User: What is the target, and where is the site?

Reply: It is a helix-turn-helix type 11 domain-containing protein from Denitrovibrio acetiphilus. The site combines helical and loop residues, presenting hydrophobic, polar and charged side chains to a nanobody. All structures and binding changes here are computed, not measured.

User: The target sequence is: MEKAERNIIVNEYYEPSKPDFMDKKRLAEELCVSTQTIDNFVKSMKFKEEVHYIREKRILRFYYPQIRKDFAPKLASL

The starting nanobody, numbered sequentially, is: QVQLQESGGGLVQAGGSLRLSCAASGNIESILSTGWYRQAPGKEREFVAGIFREYTSYADSVKGRFTISRDNAKNTVYLQMNSLKPEDTAVYYCAAFDFYSSRHYWGQGTQVTVSS

Structure prediction before any mutation:
């Protein structure tokens, strides 16, 4: 029985439901960084308002799809 | 499918040093984030240090004492732990984030024990 890559493949085809907007703690967990690093990315404009996050009073909501797109590796597949 | 293998844990006296290694294998070309986490008995797992692209990141409790680095030729991330304290005692886990699949992969952990 060739379970295509076992249950891992089944998990991957069960599209993980990541929220489009993440708070700072959740984004830090996704990227394996500290929340201070997220703050530094905002301060240095590596993350840009209205592109990668929105500001609601004191709360930042990070738009993960755009962050994923902009920070994904460039695969050399030619 | 990414496999992570930690090594380098052990018993060390307070003030000592250890270097942990996390060797990655498999489909690793889209791994941009690699991090170290630790969990002491009865506590939640906490972030220790990470590399995301060219950026490094540290928990406040280890800043200045621990250094994370990467050897791309060996697909290995290191955690140099200096000035170790008994409160650094934990199982240390390596994790990697694959931007292509949006999945995290974890190693099995390595025990670090710092005696006073």
């Amino acid at each position: 029985m060739e379970k295509a890559e076992r249950n891992i493949i089944v998990n991957e085809y069960y599209e993980p439901s990541k929220p489009d907007f993440m708070d700072k703690k959740r984004l830090a967990e996704e990227l394996c960084v500290s929340t201070q690093t997220i703050d530094n990315f905002v301060k240095s404009m590596k993350f840009k308002e209205e592109v990668h996050y929105i500001r609601e009073k004191r709360i930042l909501r990070f738009y993960y799809p755009q962050i994923r797109k902009d920070f994904a590796p460039k695969l050399a597949s030619l | 499918q990414v496999q992570l293998q930690e090594s380098g844990g052990g018993l060390v006296q307070a003030g000592g040093s250890l270097r942990l290694s996390c060797a990655a294998s498999g489909n690793i070309e889209s791994i941009l984030s690699t991090g170290w986490y630790r969990q002491a008995p009865g506590k939640e797992r906490e972030f220790v240090a990470g590399i995301f692209r060219e950026y490094t990141s540290y928990a406040d409790s280890v800043k200045g004492r621990f250094t994370i680095s990467r050897d791309n030729a060996k697909n290995t991330v290191y955690l140099q732990m200096n000035s170790l304290k008994p409160e650094d005692t934990a199982v240390y886990y390596c994790a990697a984030f694959d931007f292509y699949s949006s999945r995290h992969y974890w190693g099995q952990g390595t025990q670090v024990t710092v005696s006073s």

Edited residues are always the binder's, and their contact partners the target's. Gly35→Arg in CDR1 and Gly50→Phe in CDR2 replace glycines that graze target Cys32. Is this candidate predicted to lose affinity?

Reply: Yes, predicted affinity falls, and no reliable pose emerges. There may be too little room beside Cys32 for bulky side chains.

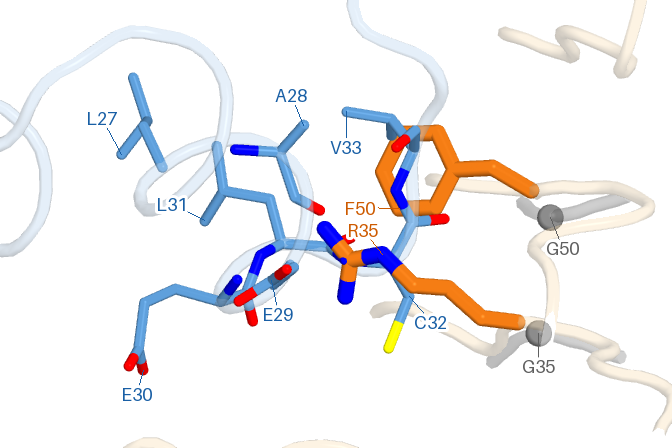
Gly35→Arg and Gly50→Phe are overlaid on the earlier pose near target Leu31, Cys32 and Val33, with old side chains gray, new ones orange and target residues blue. In every panel, a dashed line is a polar contact in that particular model; a bond that most other predictions lack is treated as absent in the text.

User: Thr34 brushes target Cys32, while CDR2's Phe52 rests against Leu31, Val33, Phe41 and Phe71. True or false: Thr34→Met with Phe52→Tyr would cost binding.

Reply: True, predicted binding drops and the placement is uncertain. Tyrosine's hydroxyl may suit that hydrophobic patch poorly, though methionine could also be responsible.

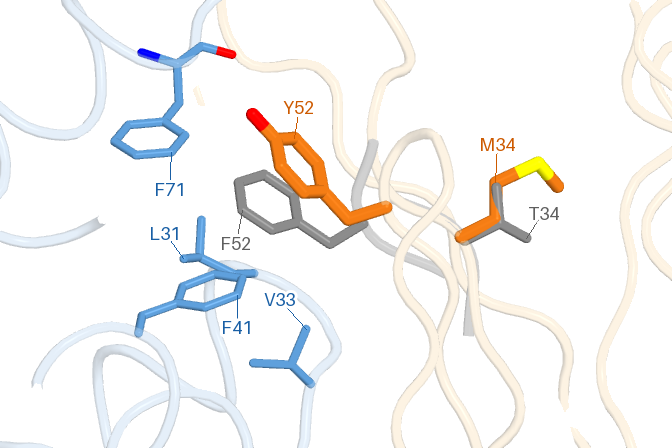
Thr34→Met and Phe52→Tyr are overlaid on the earlier pose beside target Leu31, Val33, Phe41 and Phe71.

User: CDR1's Glu29 grazes target Leu75. CDR3's Phe99 contacts Leu31, Arg68, Phe71, Ala72 and Pro73, and its backbone hydrogen-bonds to Arg68. Estimate the effect of Glu29→Asp, Phe52→Tyr and Phe99→Leu.

Reply: They likely impair binding, leaving no dependable pose. Tyr52 is a suspect again, but is not isolated.

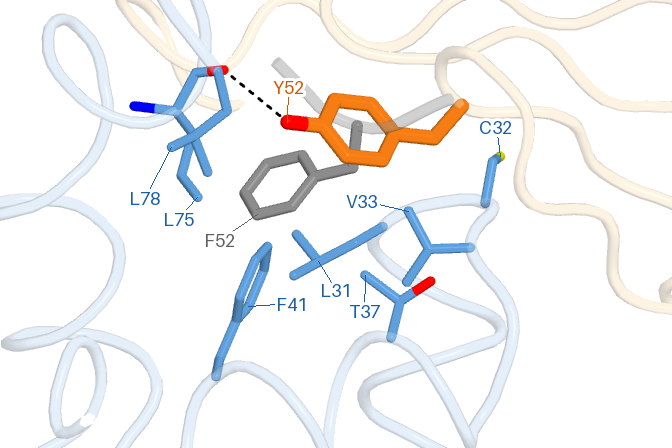
Phe52→Tyr is shown with target Leu31, Val33 and Phe41.

User: CDR2's Tyr55 lies against target Phe41 and Lys46. Does Tyr55→Ala with Phe99→Leu lose affinity?

Reply: Yes, in the prediction, and the docking is unsettled. Alanine probably gives up tyrosine's contacts without offering a replacement, though Leu99 may contribute.

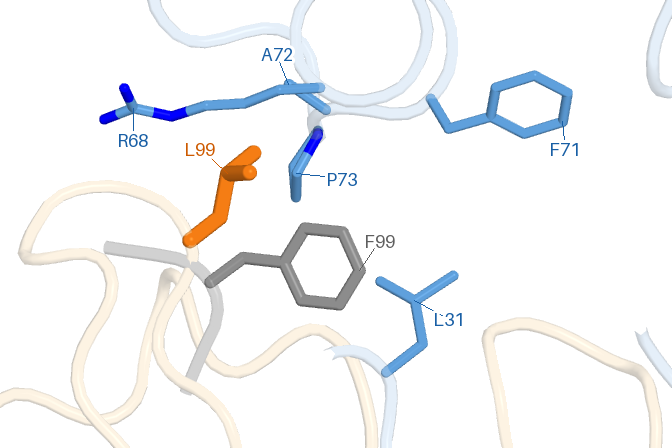
Phe99→Leu is shown with target Leu31, Arg68, Phe71, Ala72 and Pro73.

User: Ser30 skims target Pro73, and Tyr58 skims Ser34. True or false: Ser30→Lys with Tyr58→Arg would cost binding.

Reply: True, modelled binding weakens, with no trustworthy pose. Such marginal contacts do not explain why.

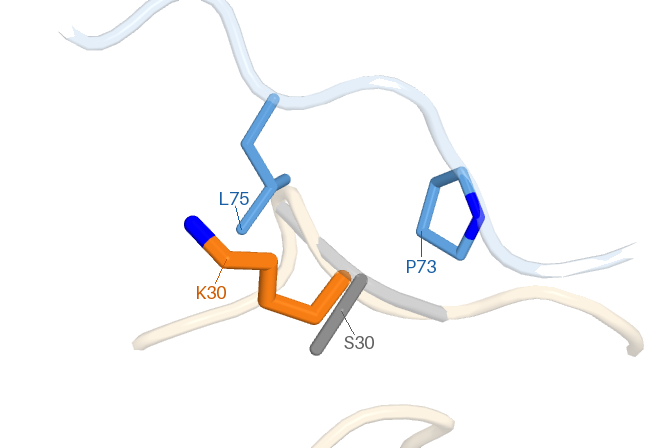
Ser30→Lys is overlaid on the earlier pose near target Pro73 and Leu75.

User: CDR1's Ser33 hydrogen-bonds to the target's Leu31 backbone and touches Cys32, while CDR3's Arg103 meets Glu12. Estimate the effect of Ser33→Trp, Phe52→Ile and Arg103→His.

Reply: They likely impair binding, and the arrangement is unresolved. Tryptophan lacks serine's hydroxyl and may crowd the target backbone.

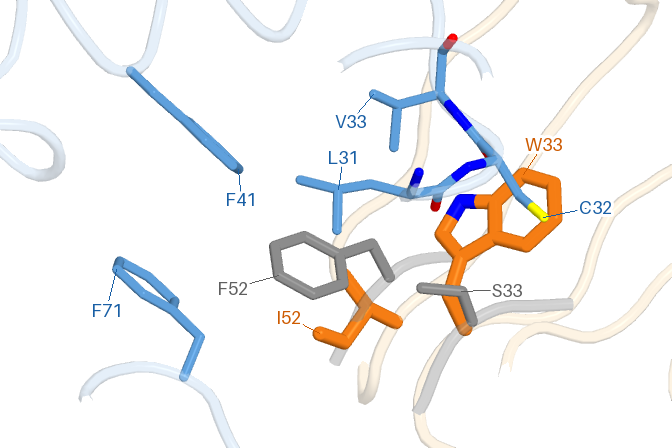
Ser33→Trp and Phe52→Ile are overlaid on the earlier pose beside target Leu31, Cys32, Val33 and Phe41.

User: CDR3's Phe97 lightly touches target Glu30, Leu31, Cys32 and Tyr64. Does Ser33→Leu with Phe97→Leu lose affinity?

Reply: Yes, computed affinity declines, again without a clear pose. Losing the Ser33 hydrogen bond is a plausible cause.

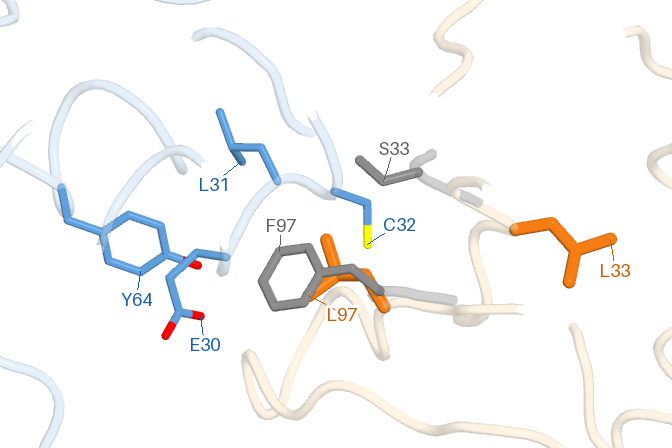
Ser33→Leu and Phe97→Leu are overlaid on the earlier pose near target Glu30, Leu31, Cys32 and Tyr64.

User: CDR2's Arg53 leans on target Phe71 and hydrogen-bonds to its backbone. True or false: Phe52→Ile, Arg53→Trp and Phe97→Leu would cost binding.

Reply: False; predicted binding rises greatly, and this candidate becomes the current lead. Ile52 contacts target Leu31, Val33 and Phe41, Trp53 spans Phe41, Lys46 and Phe71, and Leu97 settles against Leu31. The hydrophobic surfaces probably fit together better, though no single edit can be credited. Ile52 and Leu97 each appeared earlier alongside a Ser33 edit, which casts further suspicion on replacing that serine.

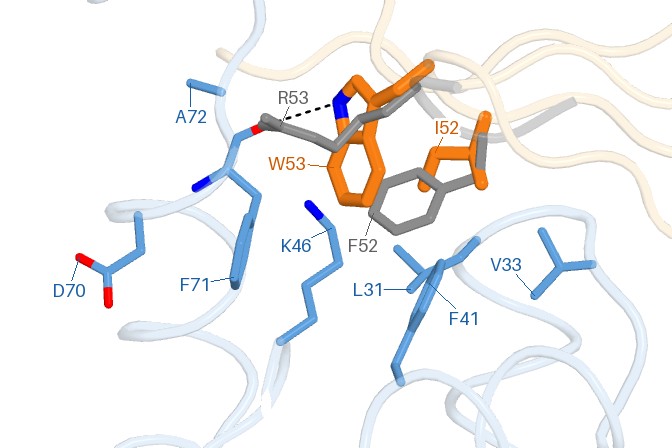
Phe52→Ile and Arg53→Trp are shown with target Leu31, Val33, Phe41, Lys46 and Phe71.

User: In the current lead, Glu29 grazes target Pro73, and Ile52 holds those three contacts. Estimate the effect of Glu29→Val with Ile52→Leu.

Reply: They likely impair binding. Val29 only brushes target Leu75, while Leu52 keeps Val33 and Phe41 but loses Leu31. Isoleucine's branching nearer the backbone may fit this patch better.

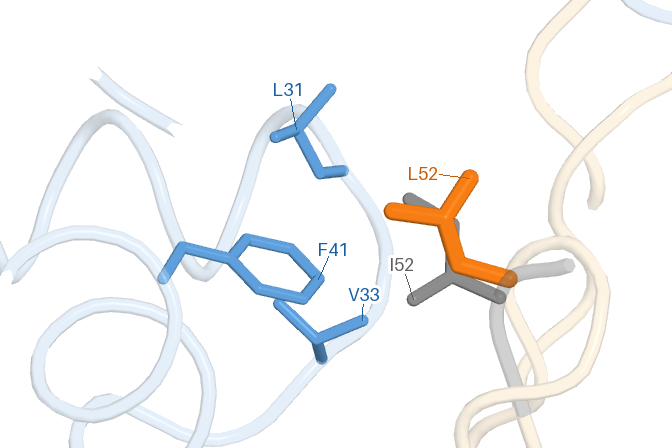
Ile52→Leu is shown with target Leu31, Val33 and Phe41.

User: CDR1's Leu32 sits on target Pro73, and Ser33 still bonds to the Leu31 backbone. Does Leu32→Ile with Ser33→Leu lose affinity?

Reply: Yes, predicted affinity falls sharply, and no convincing pose remains. This fits a need for a small hydrogen-bonding residue at binder position 33.

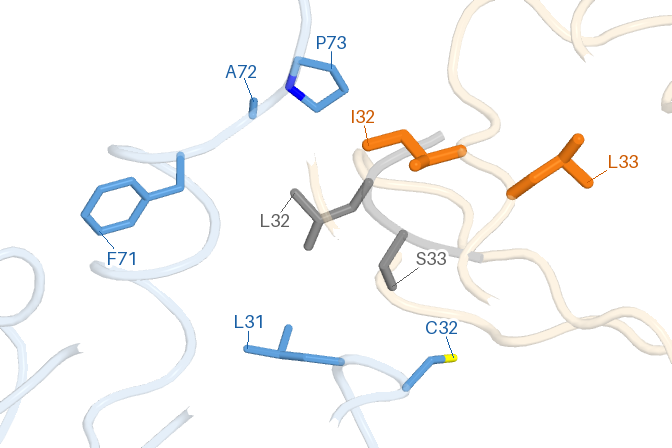
Leu32→Ile and Ser33→Leu are overlaid on the earlier pose near target Leu31, Cys32 and Pro73.

User: CDR2's Ser57 touches target Val33 and Ser34, hydrogen-bonding to the Ser34 backbone and Thr37. True or false: Ser33→Arg with Ser57→Asp would cost binding.

Reply: True, the predicted loss is large and the placement unreliable. Both serines give way to larger, charged residues that these close polar contacts may not accommodate.

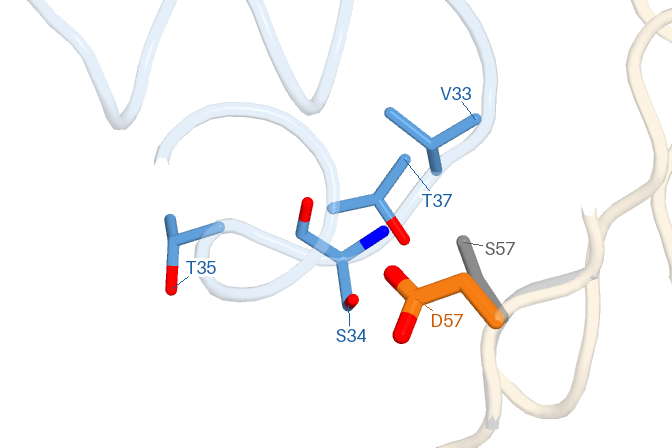
Ser57→Asp is overlaid on the earlier pose beside target Val33, Ser34 and Thr37.

User: Next to Ser57, Tyr58 still skims target Ser34. Estimate the effect of Ser57→Ala with Tyr58→Thr.

Reply: They likely impair binding severely. Ala57 only grazes target Ser34 and Thr37, and Thr58 makes no lasting contact. The hydrogen bonds vanish with serine's hydroxyl, a plausible cause, although losing Tyr58 may matter too.

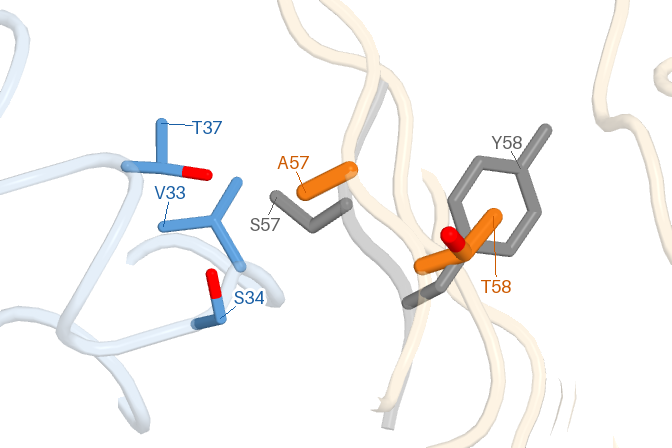
Ser57→Ala and Tyr58→Thr are shown with target Val33, Ser34 and Thr37.

User: Phe99 now rests on target Arg68 and Ala72, keeping its backbone bond to Arg68, while Ser101 has no stable contact. Does Phe99→Ala with Ser101→Asn lose affinity?

Reply: No, it gains predicted affinity and becomes the current lead. Ala99 keeps the backbone bond and the Ala72 contact, while Asn101 stays unengaged. Binder Leu32 reaches target Phe71 and Ser57 adds a hydrogen bond to Ser34, though Trp53 leaves Phe41 and Tyr100 loses its backbone bond to Arg68. Removing the ring may let the loops resettle.

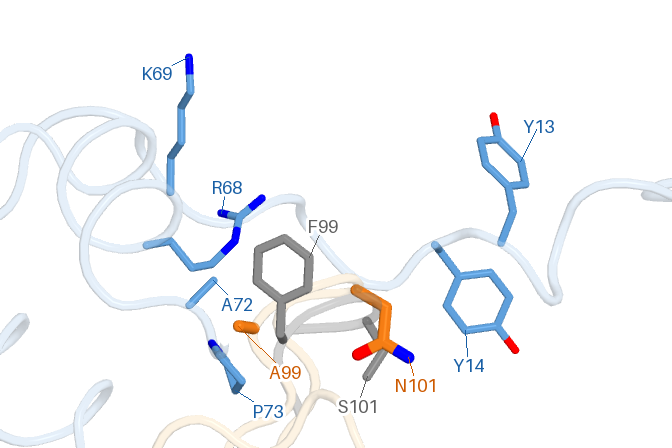
Phe99→Ala and Ser101→Asn are shown with target Tyr14, Arg68, Ala72 and Pro73.

User: Trp53 now just brushes target Phe71, and Tyr55 lies against Phe41 and Lys46. True or false: Trp53→Ile with Tyr55→Asp would cost binding.

Reply: False; computed binding improves, making this the current lead. Ile53 nestles against target Phe71, and Asp55 keeps Phe41 while forming a salt bridge with Lys46. Binder Ile52 also reaches Phe71 and Tyr100 regains its Arg68 bond, though Ser102 loses one to Tyr64. Charge pairing, which alanine at position 55 could not offer, probably helps alongside the closer packing.

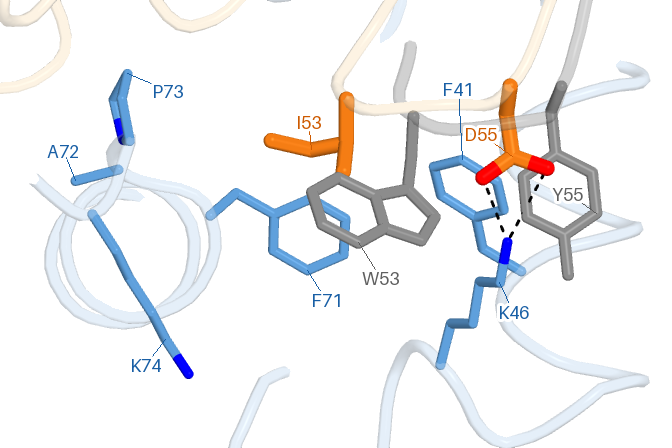
Trp53→Ile and Tyr55→Asp are shown with target Phe41, Lys46 and Phe71.

User: Besides Tyr100's backbone bond to target Arg68, Asn101 now grazes Tyr14 and Glu15. Estimate the effect of Tyr100→Arg with Asn101→Thr.

Reply: They likely maintain binding, so the current lead stays. Arg100 only skims target Arg68 and Thr101 has no steady partner, but binder Ser102 regains its bond to Tyr64, perhaps compensating.

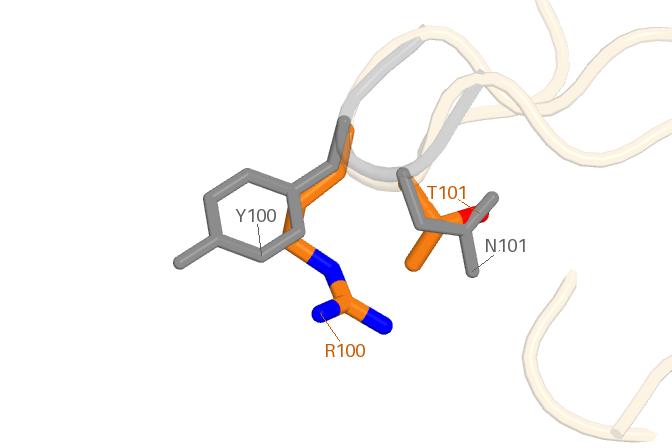
Tyr100→Arg and Asn101→Thr are shown with the old binder overlaid on the new pose and no target residue close enough to draw.

User: Ile31 brushes target Pro73, Ser57 bonds to Ser34 and Thr37 while touching Val33, and Tyr58 grazes Ser34. Does Ile31→Thr with Ser57→Asp and Tyr58→Phe lose affinity?

Reply: Yes, the predicted loss is large. Thr31 still brushes target Pro73, Phe58 drifts out of contact, and Asp57 keeps the hydrogen bonds but loses Val33. These modest shifts do not fully explain the drop, though partly burying a charge may be costly.

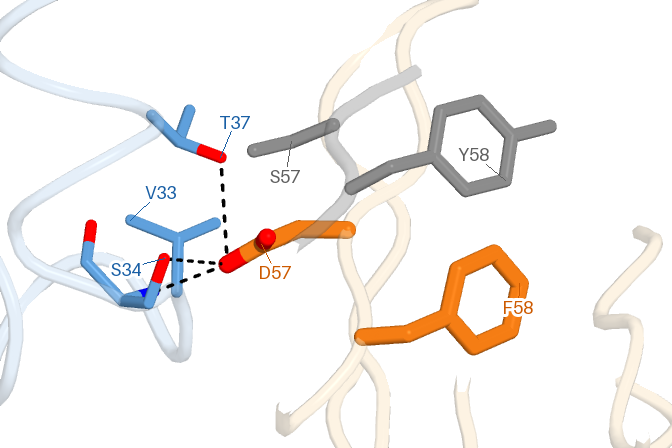
Ser57→Asp and Tyr58→Phe are shown with target Val33, Ser34 and Thr37.

User: Which design comes out best?

Reply: The current lead, which carries Phe52→Ile, Arg53→Ile, Tyr55→Asp, Phe97→Leu, Phe99→Ala and Ser101→Asn. Its predicted binding is far better than the starting design's, and its interface is modelled with confidence.

Its sequence is: QVQLQESGGGLVQAGGSLRLSCAASGNIESILSTGWYRQAPGKEREFVAGIIIEDTSYADSVKGRFTISRDNAKNTVYLQMNSLKPEDTAVYYCAALDAYNSRHYWGQGTQVTVSS

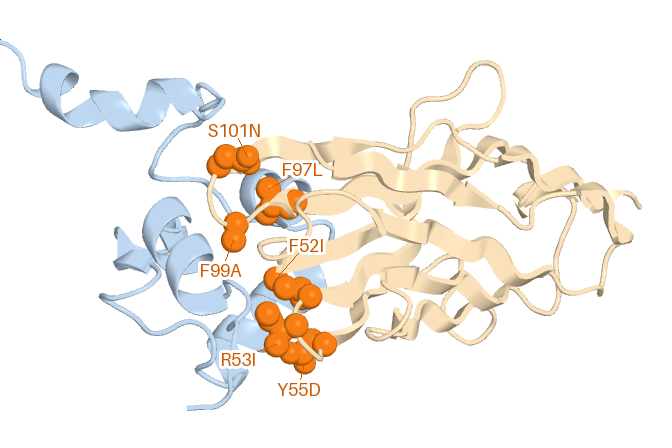
The whole final complex shows the target in pale blue, the binder in pale orange and side chains that differ from the start as orange spheres.

User: What does this target want from a binder?

Reply: The predictions favor aliphatic side chains over the target's Leu31, Val33, Phe41 and Phe71, supplied by binder Leu32, Ile52, Ile53 and Leu97. Framework Tyr37 and Phe47 cover target Cys32.

Around that core, they favor small hydroxyl-bearing residues: binder Ser33 for the target's Leu31 backbone, and Ser57 for Ser34 and Thr37. Binder Asp55 pairs with target Lys46. In CDR3, alanine suffices at position 99, where the backbone bonds to target Arg68, while Ser102 and His104 engage Lys18 and His104 also holds Glu30. Binder positions 100 and 101 appear more tolerant.

The predictions argue against replacing Ser33, Ser57 or Tyr58, adding bulk at Gly35 and Gly50, or placing tyrosine or leucine at position 52. Because these edits all come in combinations, each individual preference remains an inference.